# Fitting a minibinder to a halobacterial AIG2-like protein

How do you cover a patch of tyrosines and leucines when it is interspersed with charged side chains and exposed backbone? Burying the greasy parts is favorable, but any polar group that loses its water needs a new partner. That is the problem posed by this site on a gamma-glutamylcyclotransferase AIG2-like domain-containing protein from Halobacteria.

Target sequence: MDVFVYGTLTDHATATAVLDTYEYRGAAELVGLHRLDGRYPTLSPGGKTAGRILRTPDIEALDEYEGVDRGLYVRIAVPLASADESVECYVGDPDALGAPIEWPGEGDFERRVRAYCTEAGVVVRRPPE

Starting 63-residue minibinder: QMSRKQRILRRLSQIFDRLIRSGGDDAEAQAEEYLSEDDGLSSDEEEEVRRLLREALRNGMFN

Computed backbone of the complex, before any changes:
Amino acid sequence: MDVFVYGTLTDHATATAVLDTYEYRGAAELVGLHRLDGRYPTLSPGGKTAGRILRTPDIEALDEYEGVDRGLYVRIAVPLASADESVECYVGDPDALGAPIEWPGEGDFERRVRAYCTEAGVVVRRPPE
Amino acid sequence: QMSRKQRILRRLSQIFDRLIRSGGDDAEAQAEEYLSEDDGLSSDEEEEVRRLLREALRNGMFN
């Protein structure tokens, strides 16, 4: 499973501590969401974020690290540009993280994130050579 | 049976959850307080949790 990472998981030492098996697949850019810095960084609508693609079979370890079951981050699929593939991306819930971010729409946070990503055409792309 | 990595990750996740919910101004001091609690980890495992936690707090990070 391929994951777009933009924080501590871009660091080899952290990935080795969290995952039994992984491989970095190169630099990438998340278009349509920008990183908001803070105590616990996350993504906000608009702009773009630089990061890396991380390949691993250990998605349960990543979900534990990101606190998915604790309601801290959600994991969504984002299309990989120019490919018939997608990558996973973690997005922090602003209410859980205390971040001053408003996502459009109403109801469940994960549904609002997925709806926004579809409507705005959010994609992950590799940078030009 | 939990592996070493699973024990470290579980403990790290518990500490982050507490830090986020507490909302305090001094995350490092709060993290040290939580790390001092008996967690059933070896000294080596606790030091790895401490290292990962300090790295995350310095860089402001998950993901």
């Amino acid at each position: 499973m391929d994951v777009f990472v933009y924080g501590t998981l871009t660091d080899h030492a952290t990935a080795t501590a969290v995952l039994d098996t992984y491989e970095y697949r190169g630099a990438a850019e998340l278009v349509g969401l920008h990183r908001l810095d803070g105590r616990y960084p996350t993504l906000s609508p608009g702009g773009k974020t630089a990061g890396r693609i991380l390949r691993t079979p250990d998605i349960e370890a990543l979900d534990e690290y990101e606190g998915v079951d604790r309601g801290l981050y959600v994991r969504i699929a984002v299309p990989l540009a120019s490919a018939d593939e997608s990558v996973e991306c973690y997005v922090g819930d602003p209410d859980a993280l205390g971040a001053p971010i408003e996502w459009p729409g109403e109801g469940d946070f994960e549904r609002r994130v997925r709806a926004y990503c579809t409507e705005a055409g959010v994609v992950v792309r590799r940078p030009p050579e | 049976q939990m592996s070493r990595k699973q024990r470290i990750l579980r403990r790290l996740s518990q500490i982050f959850d507490r830090l986020i919910r507490s909302g305090g101004d001094d995350a490092e001091a709060q993290a040290e307080e939580y790390l001092s609690e008996d967690d059933g980890l070896s000294s080596d495992e606790e030091e790895e949790v401490r290292r990962l936690l300090r790295e995350a707090l310095r860089n402001g990070m998950f993901n």

All structures and binding effects here are computed, and none is measured. Each design modifies the incumbent, meaning the best binder so far. The first incumbent is the starting sequence, which has no reliable predicted position on the target.

## 1. p.Gly24Ala + p.Ala56Gln

Binder Gly24 sits in a loop and Ala56 in helix 3, neither with assignable contacts. So, this variant versus the incumbent: they are predicted to bind about the same. The binder still cannot be placed reliably, and neither substitution is kept.

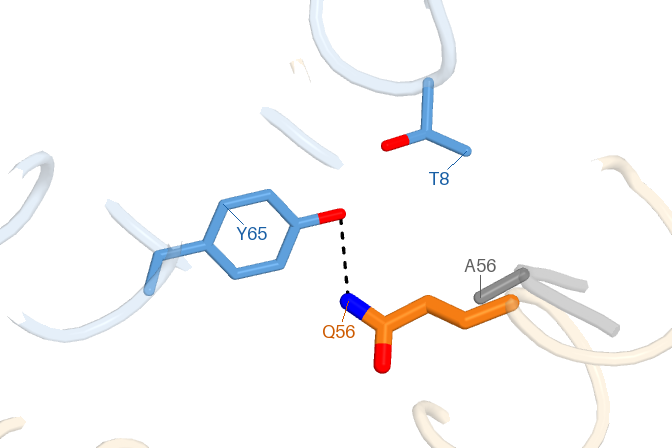
Position 56 (p.Ala56Gln) near target Thr8 and Tyr65, with the old side chain gray, the new one orange and target residues blue. Here and below, any dashes link polar atoms that lie close in one sampled model; the description keeps to bonds found in a majority of the models.

## 2. p.Phe16Lys + p.Asn63Val

Binder Phe16 is in helix 1 and Asn63 ends the tail, again without assignable contacts. When these substitutions are introduced, the predicted complex is tighter, making this the incumbent.

A defined pose appears. Lys16 hydrogen-bonds to the backbone of target Tyr65. Val63 pairs its backbone with those of target Tyr6 and Gly7, makes a backbone hydrogen bond to Glu66, and nestles against Tyr6, Pro41, Glu66 and Tyr73. Either new anchor could explain the gain.

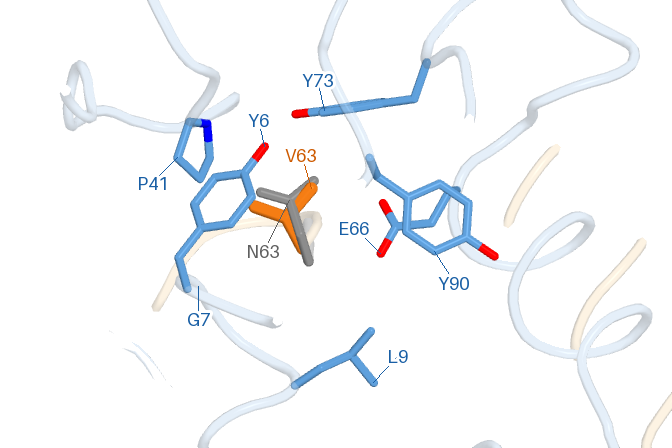
The p.Asn63Val site among target Tyr6, Gly7, Pro41, Glu66 and Tyr73.

## 3. p.Gln14Glu

Gln14, in binder helix 1, rests against target Arg70. The binder bearing p.Gln14Glu is predicted to stick better than the incumbent, and replaces it. Glu14 only grazes Arg70, so direct contacts don't explain the gain, though longer-range charge attraction might.

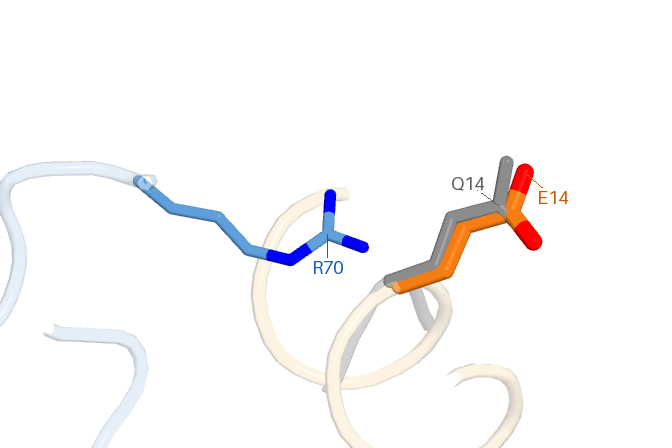
The p.Gln14Glu site beside target Arg70.

## 4. p.Ser13Ala + p.Val63Asn

Ser13, in binder helix 1, hydrogen-bonds to target Arg70 and the Glu64 backbone, while Val63 holds the tail against target Tyr6, Gly7, Pro41, Glu66 and Tyr73. All told, the variant is predicted to bind about as strongly, and the incumbent stays.

Ala13 loses the serine's hydrogen bonds, while Asn63 still bonds to target Tyr6, Gly7 and Glu66. This hints that valine is not essential at 63, although the substitutions could offset each other.

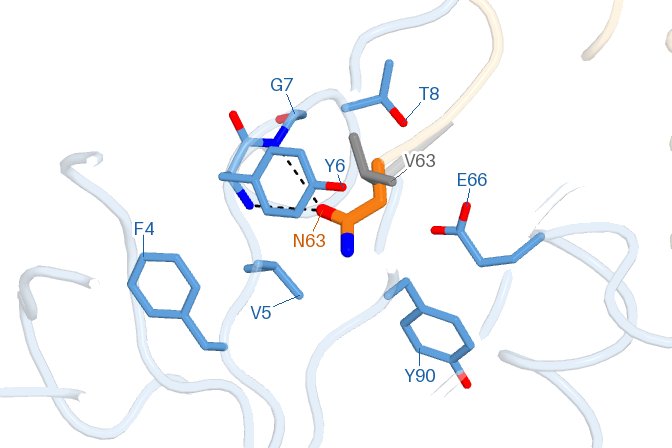
The p.Val63Asn site with target Val5, Tyr6, Gly7 and Glu66.

## 5. p.Leu19Ile + p.Phe62Val

Leu19, in binder helix 1, brushes target Tyr40. The tail's Phe62 pairs backbones with target Thr8 and lies against Tyr40, Glu66, Leu72 and Tyr73. So, this variant versus the incumbent: predicted binding is weaker.

Ile19 behaves like the leucine, but Val62 loses the Thr8 bonding and merely skims target Pro41, Glu66 and Tyr73. The missing aromatic ring is the likelier cause.

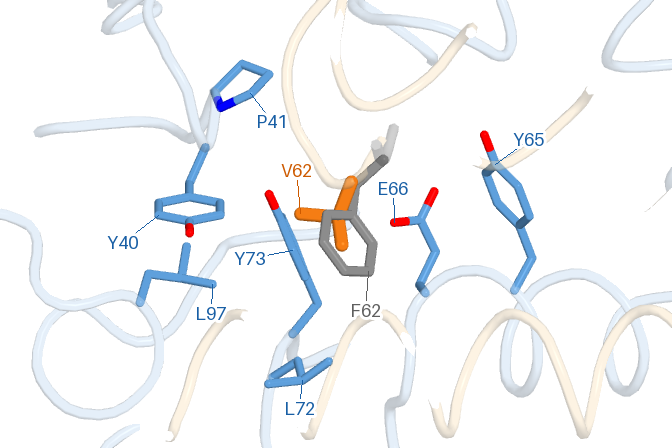
The p.Phe62Val site amid target Tyr40, Pro41, Glu66, Leu72 and Tyr73.

## 6. p.Lys5Arg + p.Ile20Arg

In binder helix 1, Lys5 bonds to the backbone of target Thr16 and Leu19 and forms a salt bridge with Asp20. Ile20 contacts target Tyr40, Leu72 and Leu97. When both arginines are introduced, the modelled complex is weaker.

Arg5 keeps the salt bridge but moves its backbone bonding to target Ala17. Arg20 adds hydrogen bonds with target Tyr40 and Ala96. These may not repay the cost of putting a charge on a hydrophobic patch, and the altered bonding at position 5 may also hurt.

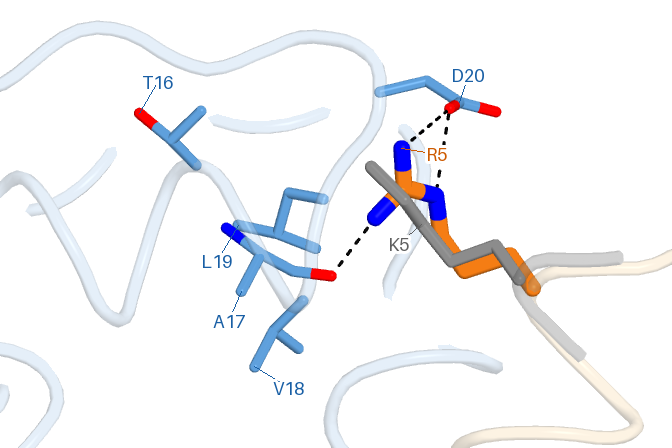
The p.Lys5Arg site along target Thr16 to Asp20.

## 7. p.Ala27Leu + p.Leu52Ala

Binder Ala27, in helix 2, just reaches target Arg39, and Leu52, in helix 3, leans on target Ala17. The binder bearing both substitutions is expected to stick worse than the incumbent.

Leu27 gains packing with target Arg39, but Ala52 has no lasting target contact, and binder Lys5 trades target Leu19 for Ala17 as a backbone partner. Leu52 may help seat that end of the interface.

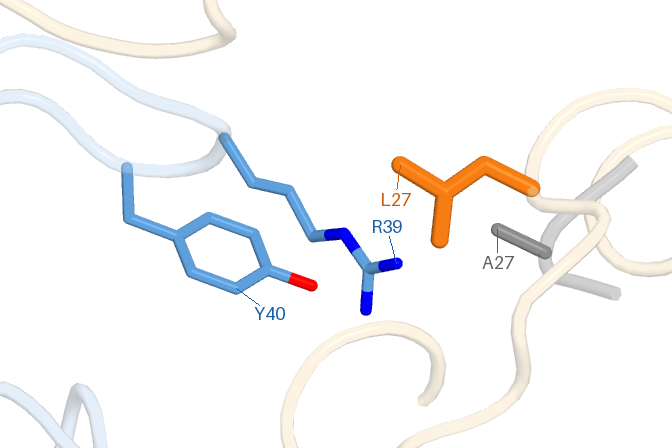
The p.Ala27Leu site near target Arg39 and Tyr40.

## 8. p.Ile20Val + p.Arg51Phe

Binder Ile20 covers target Tyr40, Leu72 and Leu97, while Arg51, in helix 3, lightly contacts target Ala17. All told, the variant is predicted to bind far more strongly, and becomes the incumbent.

Val20 keeps the same partners, and Phe51 makes no persistent target contact, so the contacts leave this large gain unexplained. Perhaps the smaller valine lets helix 1 settle more comfortably.

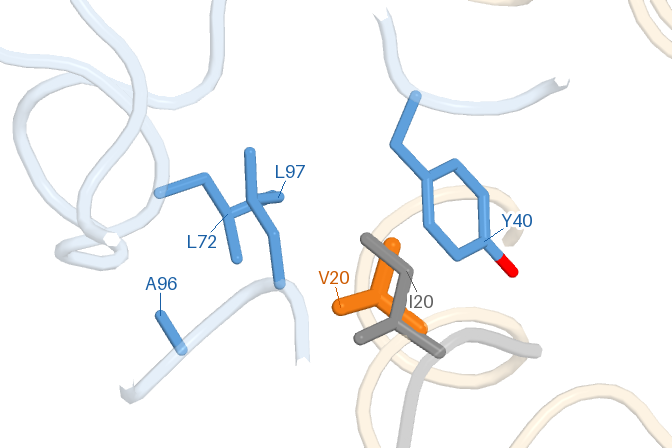
The p.Ile20Val site facing target Tyr40, Leu72, Ala96 and Leu97.

## 9. p.Ser13His + p.Met61Gln

Binder Ser13 bonds to target Glu64 and Arg70. The tail's Met61 pairs backbones with target Arg39 and lies along Arg39 and Tyr40. So, this variant versus the incumbent: computed binding is far weaker.

The pose shifts. His13 bonds to the backbone of target Glu64 and Tyr65, Gln61 touches only target Pro41, and binder Lys5 loses its original backbone partners. Crowding at 13 and a loosened tail are both plausible causes.

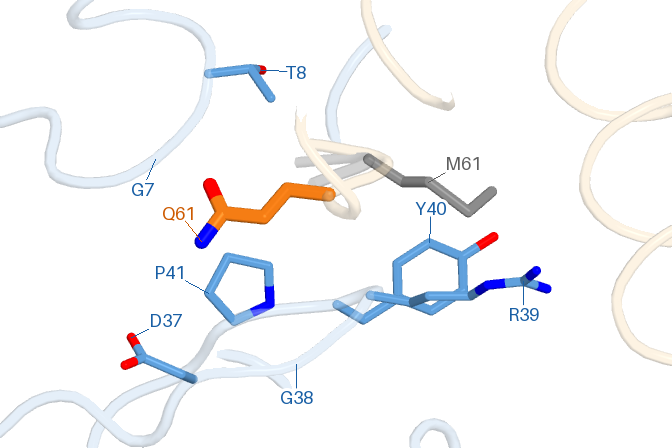
The p.Met61Gln site with target Arg39, Tyr40 and Pro41.

## 10. p.Leu9Glu + p.Leu19Phe

In binder helix 1, Leu9 sits against target Val18 and Ala61, and Leu19 grazes target Tyr40. When these substitutions are introduced, the predicted complex is much weaker.

Glu9 bonds to the target Tyr65 backbone but leaves Val18, and binder Leu12 loses its packing with Tyr65. The Phe19 backbone bonds to target Tyr40. A likely problem is replacing hydrophobic contact with a carboxylate beside target Glu64.

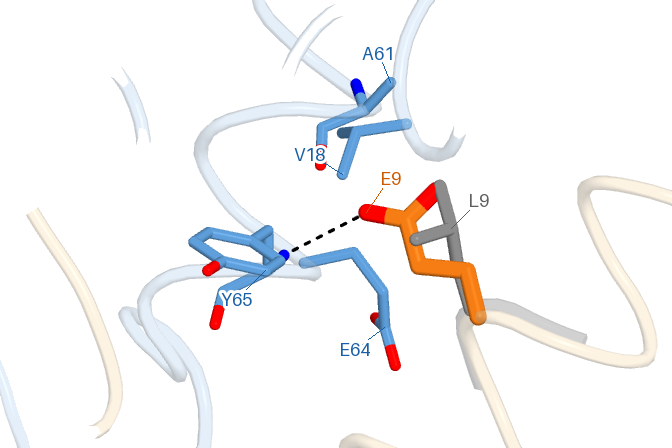
The p.Leu9Glu site among target Val18, Ala61, Glu64 and Tyr65.

## 11. p.Leu9Arg

Here binder Leu9, the partner of target Val18 and Ala61, changes alone. The binder bearing p.Leu9Arg is predicted to stick far worse than the incumbent.

That is despite Arg9 forming a salt bridge with target Glu64 and bonding to the Val18 backbone. With both charges faring badly, this spot probably needs nonpolar packing more than extra polar bonds.

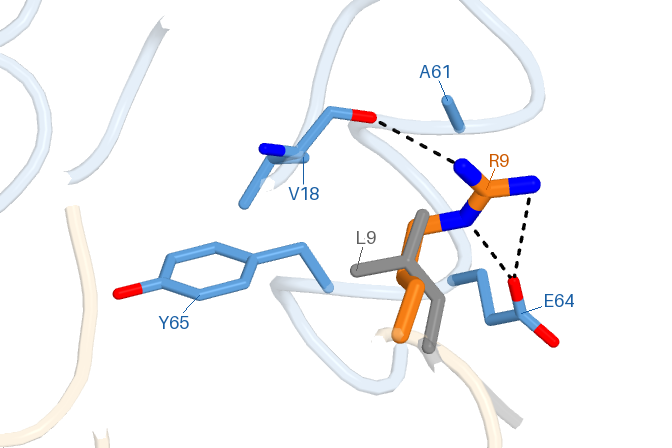
The p.Leu9Arg site among target Val18, Ala61, Glu64 and Tyr65.

## 12. p.Asp17Ile + p.Val20Tyr

Asp17, in binder helix 1, forms a salt bridge with target Arg70, and Val20 meets target Tyr40, Leu72 and Leu97. All told, the variant is expected to bind far more weakly.

Ile17 touches target Arg70 and Leu72 but cannot pair charges. Tyr20 bonds to the target Leu97 backbone and loses Leu72. Binder Lys5 and Ser13 also lose backbone partners, suggesting a disturbance along the helix from either substitution.

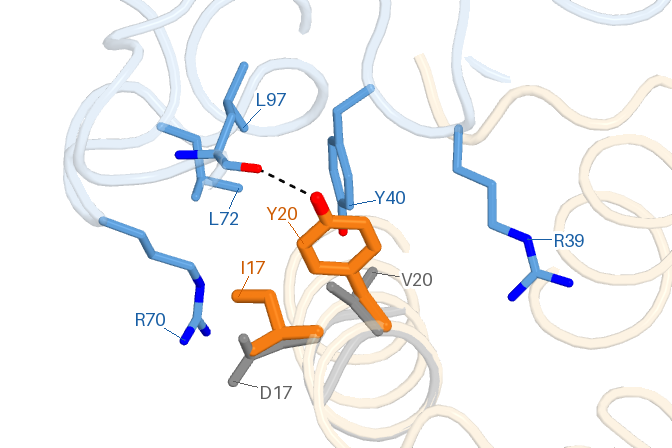
The p.Asp17Ile + p.Val20Tyr sites near target Tyr40, Arg70, Leu72 and Leu97, with the old binder laid onto the new pose.

## 13. p.Lys5Asn + p.Leu9Phe

Binder Lys5 engages target Thr16, Val18, Leu19 and Asp20, while Leu9 contacts target Val18 and Ala61. So, this variant versus the incumbent: predicted binding is far weaker.

No trustworthy pose remains to inspect. Asparagine is shorter than lysine and uncharged, and phenylalanine may be too bulky for the leucine's space.

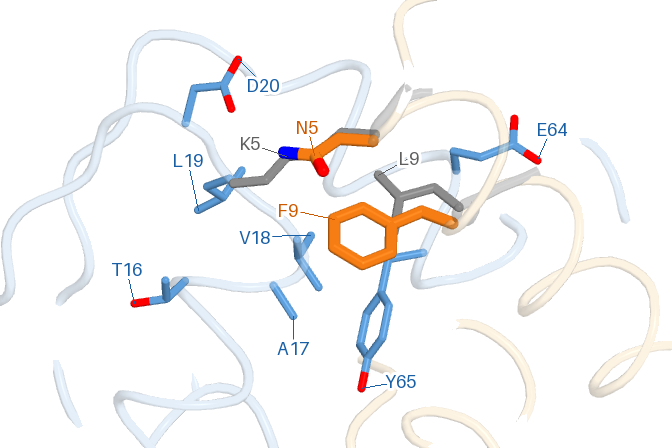
The p.Lys5Asn + p.Leu9Phe variant laid onto the earlier pose, near target Thr16 to Asp20, Glu64 and Tyr65.

## 14. p.Ser13Arg + p.Val20Phe

Binder Ser13 bridges target Glu64 and Arg70, and Val20 occupies the target's Tyr40, Leu72 and Leu97 patch. When these substitutions are introduced, the modelled complex is much weaker. The binder's placement becomes uncertain, possibly because larger side chains hold helix 1 off the surface.

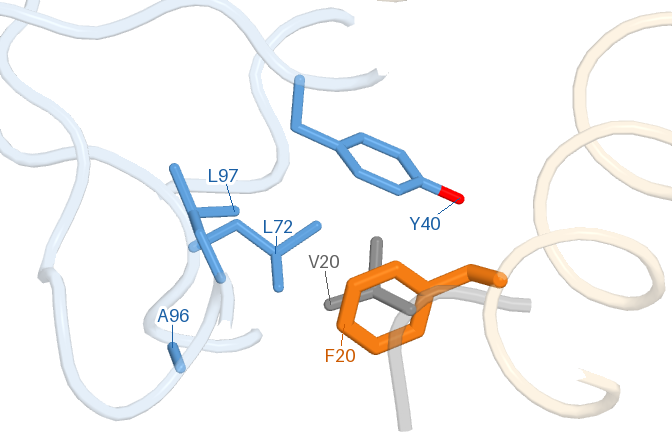
The p.Val20Phe site with target Tyr40, Leu72, Ala96 and Leu97.

## 15. p.Lys5Arg + p.Leu19Ala

Binder Lys5 bonds to the backbone of target Thr16 and Leu19, while the binder's own Leu19 skims target Tyr40. The binder bearing this pair is predicted to stick far worse than the incumbent.

Ala19 keeps the faint contact, and Arg5 again switches to the target Ala17 backbone while retaining Asp20. Charge alone seems insufficient at position 5, although trimming binder Leu19 could also weaken the binder's fold.

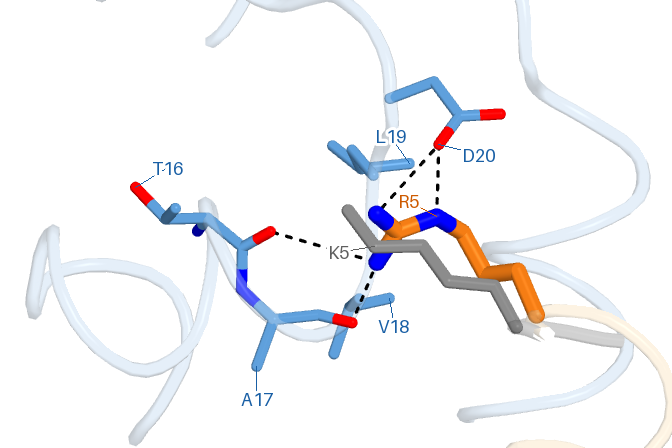
The p.Lys5Arg site beside target Thr16, Ala17, Val18, Leu19 and Asp20.

## 16. p.Ser13His + p.Gly60Glu

Binder Ser13 bonds to target Glu64 and Arg70, and Gly60, in the tail, brushes target Thr8, Gly38 and Arg39. All told, the variant is predicted to bind far more weakly.

It has no dependable pose. Bulk at 13 is again suspect, but the tail may also need glycine's backbone freedom.

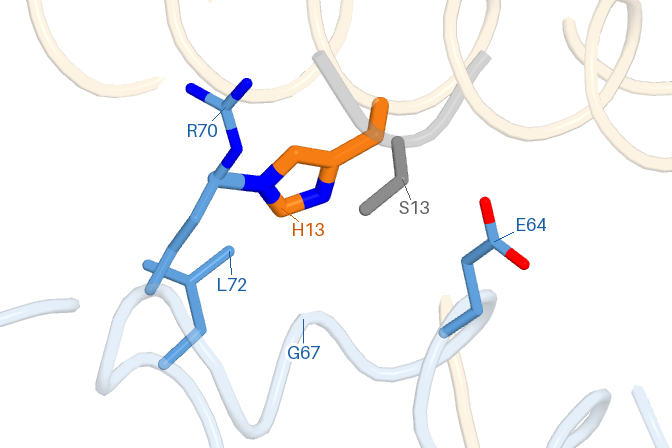
The p.Ser13His site with target Glu64, Gly67, Arg70 and Leu72.

## 17. p.Lys5Gly

This design changes only binder Lys5, which engages target Asp20 and the neighboring backbone. So, p.Lys5Gly versus the incumbent: computed binding is far weaker.

Gly5 makes no stable target contact, and binder Ser13 loses its bond to target Arg70. The lysine appears to be a major anchor, though glycine may also fray the helix.

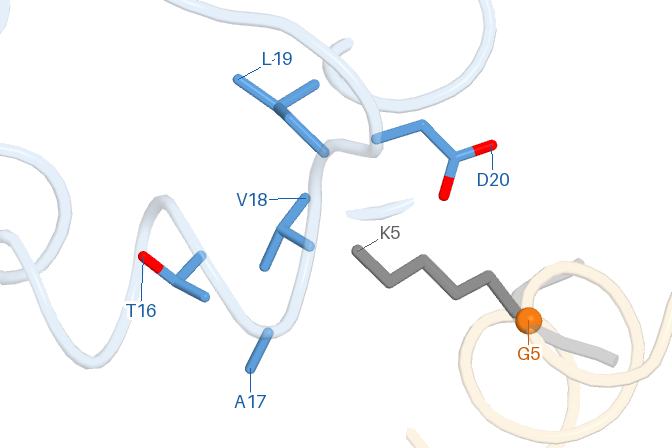
The p.Lys5Gly site along target Thr16 to Asp20.

## 18. p.Phe51Arg + p.Ala56Asn

Neither Phe51 nor Ala56, both in binder helix 3, consistently touches the target. When these substitutions are introduced, the predicted complex is tighter, and this becomes the incumbent.

Asn56 hydrogen-bonds to target Tyr65, while the restored Arg51 grazes target Ala17. The new bond is a plausible cause, though it is not isolated. Phe51 looks dispensable, which points toward Val20 as the useful change in design 8.

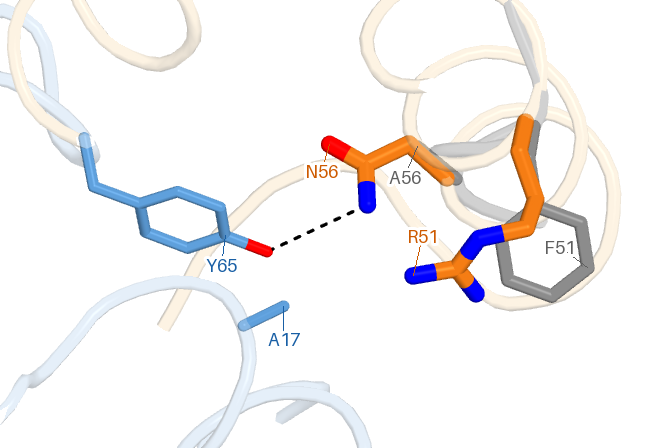
The p.Phe51Arg + p.Ala56Asn sites with target Ala17 and Tyr65.

## What this target wants from a binder

Design 18 is the best overall, with a confident modelled interface and far better predicted binding than the start. It carries p.Gln14Glu + p.Phe16Lys + p.Ile20Val + p.Ala56Asn + p.Asn63Val.

Its sequence: QMSRKQRILRRLSEIKDRLVRSGGDDAEAQAEEYLSEDDGLSSDEEEEVRRLLRENLRNGMFV

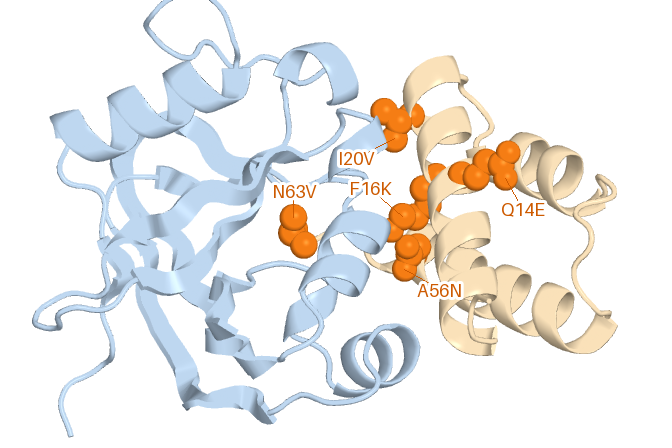
The whole final complex, with the target pale blue, the binder pale orange and side chains that differ from the start as orange spheres.

Along binder helix 1, the predictions favor lysine at 5 for target Asp20 and the nearby backbone, leucine at 9 for target Val18 and Ala61, a small residue at 13, and compact, nonpolar valine at 20. Acidic residues at 14 and 17 complement target Arg70. Binder Leu12, Lys16 and Asn56 converge on target Tyr65, while binder Leu52 rests on target Ala17.

In the tail, they favor backbone pairing through positions 61 to 63, supported by packing from Met61 and aromatic Phe62. Position 63 seems to accept valine or asparagine.

They disfavor replacing Lys5, putting charge at 9, adding bulk at 13 or 20, and stripping the tail's hydrophobic side chains. The evidence is cleanest at positions 5, 9 and 14, where substitutions occur alone, while the rest is inferred from paired substitutions and modelled contacts.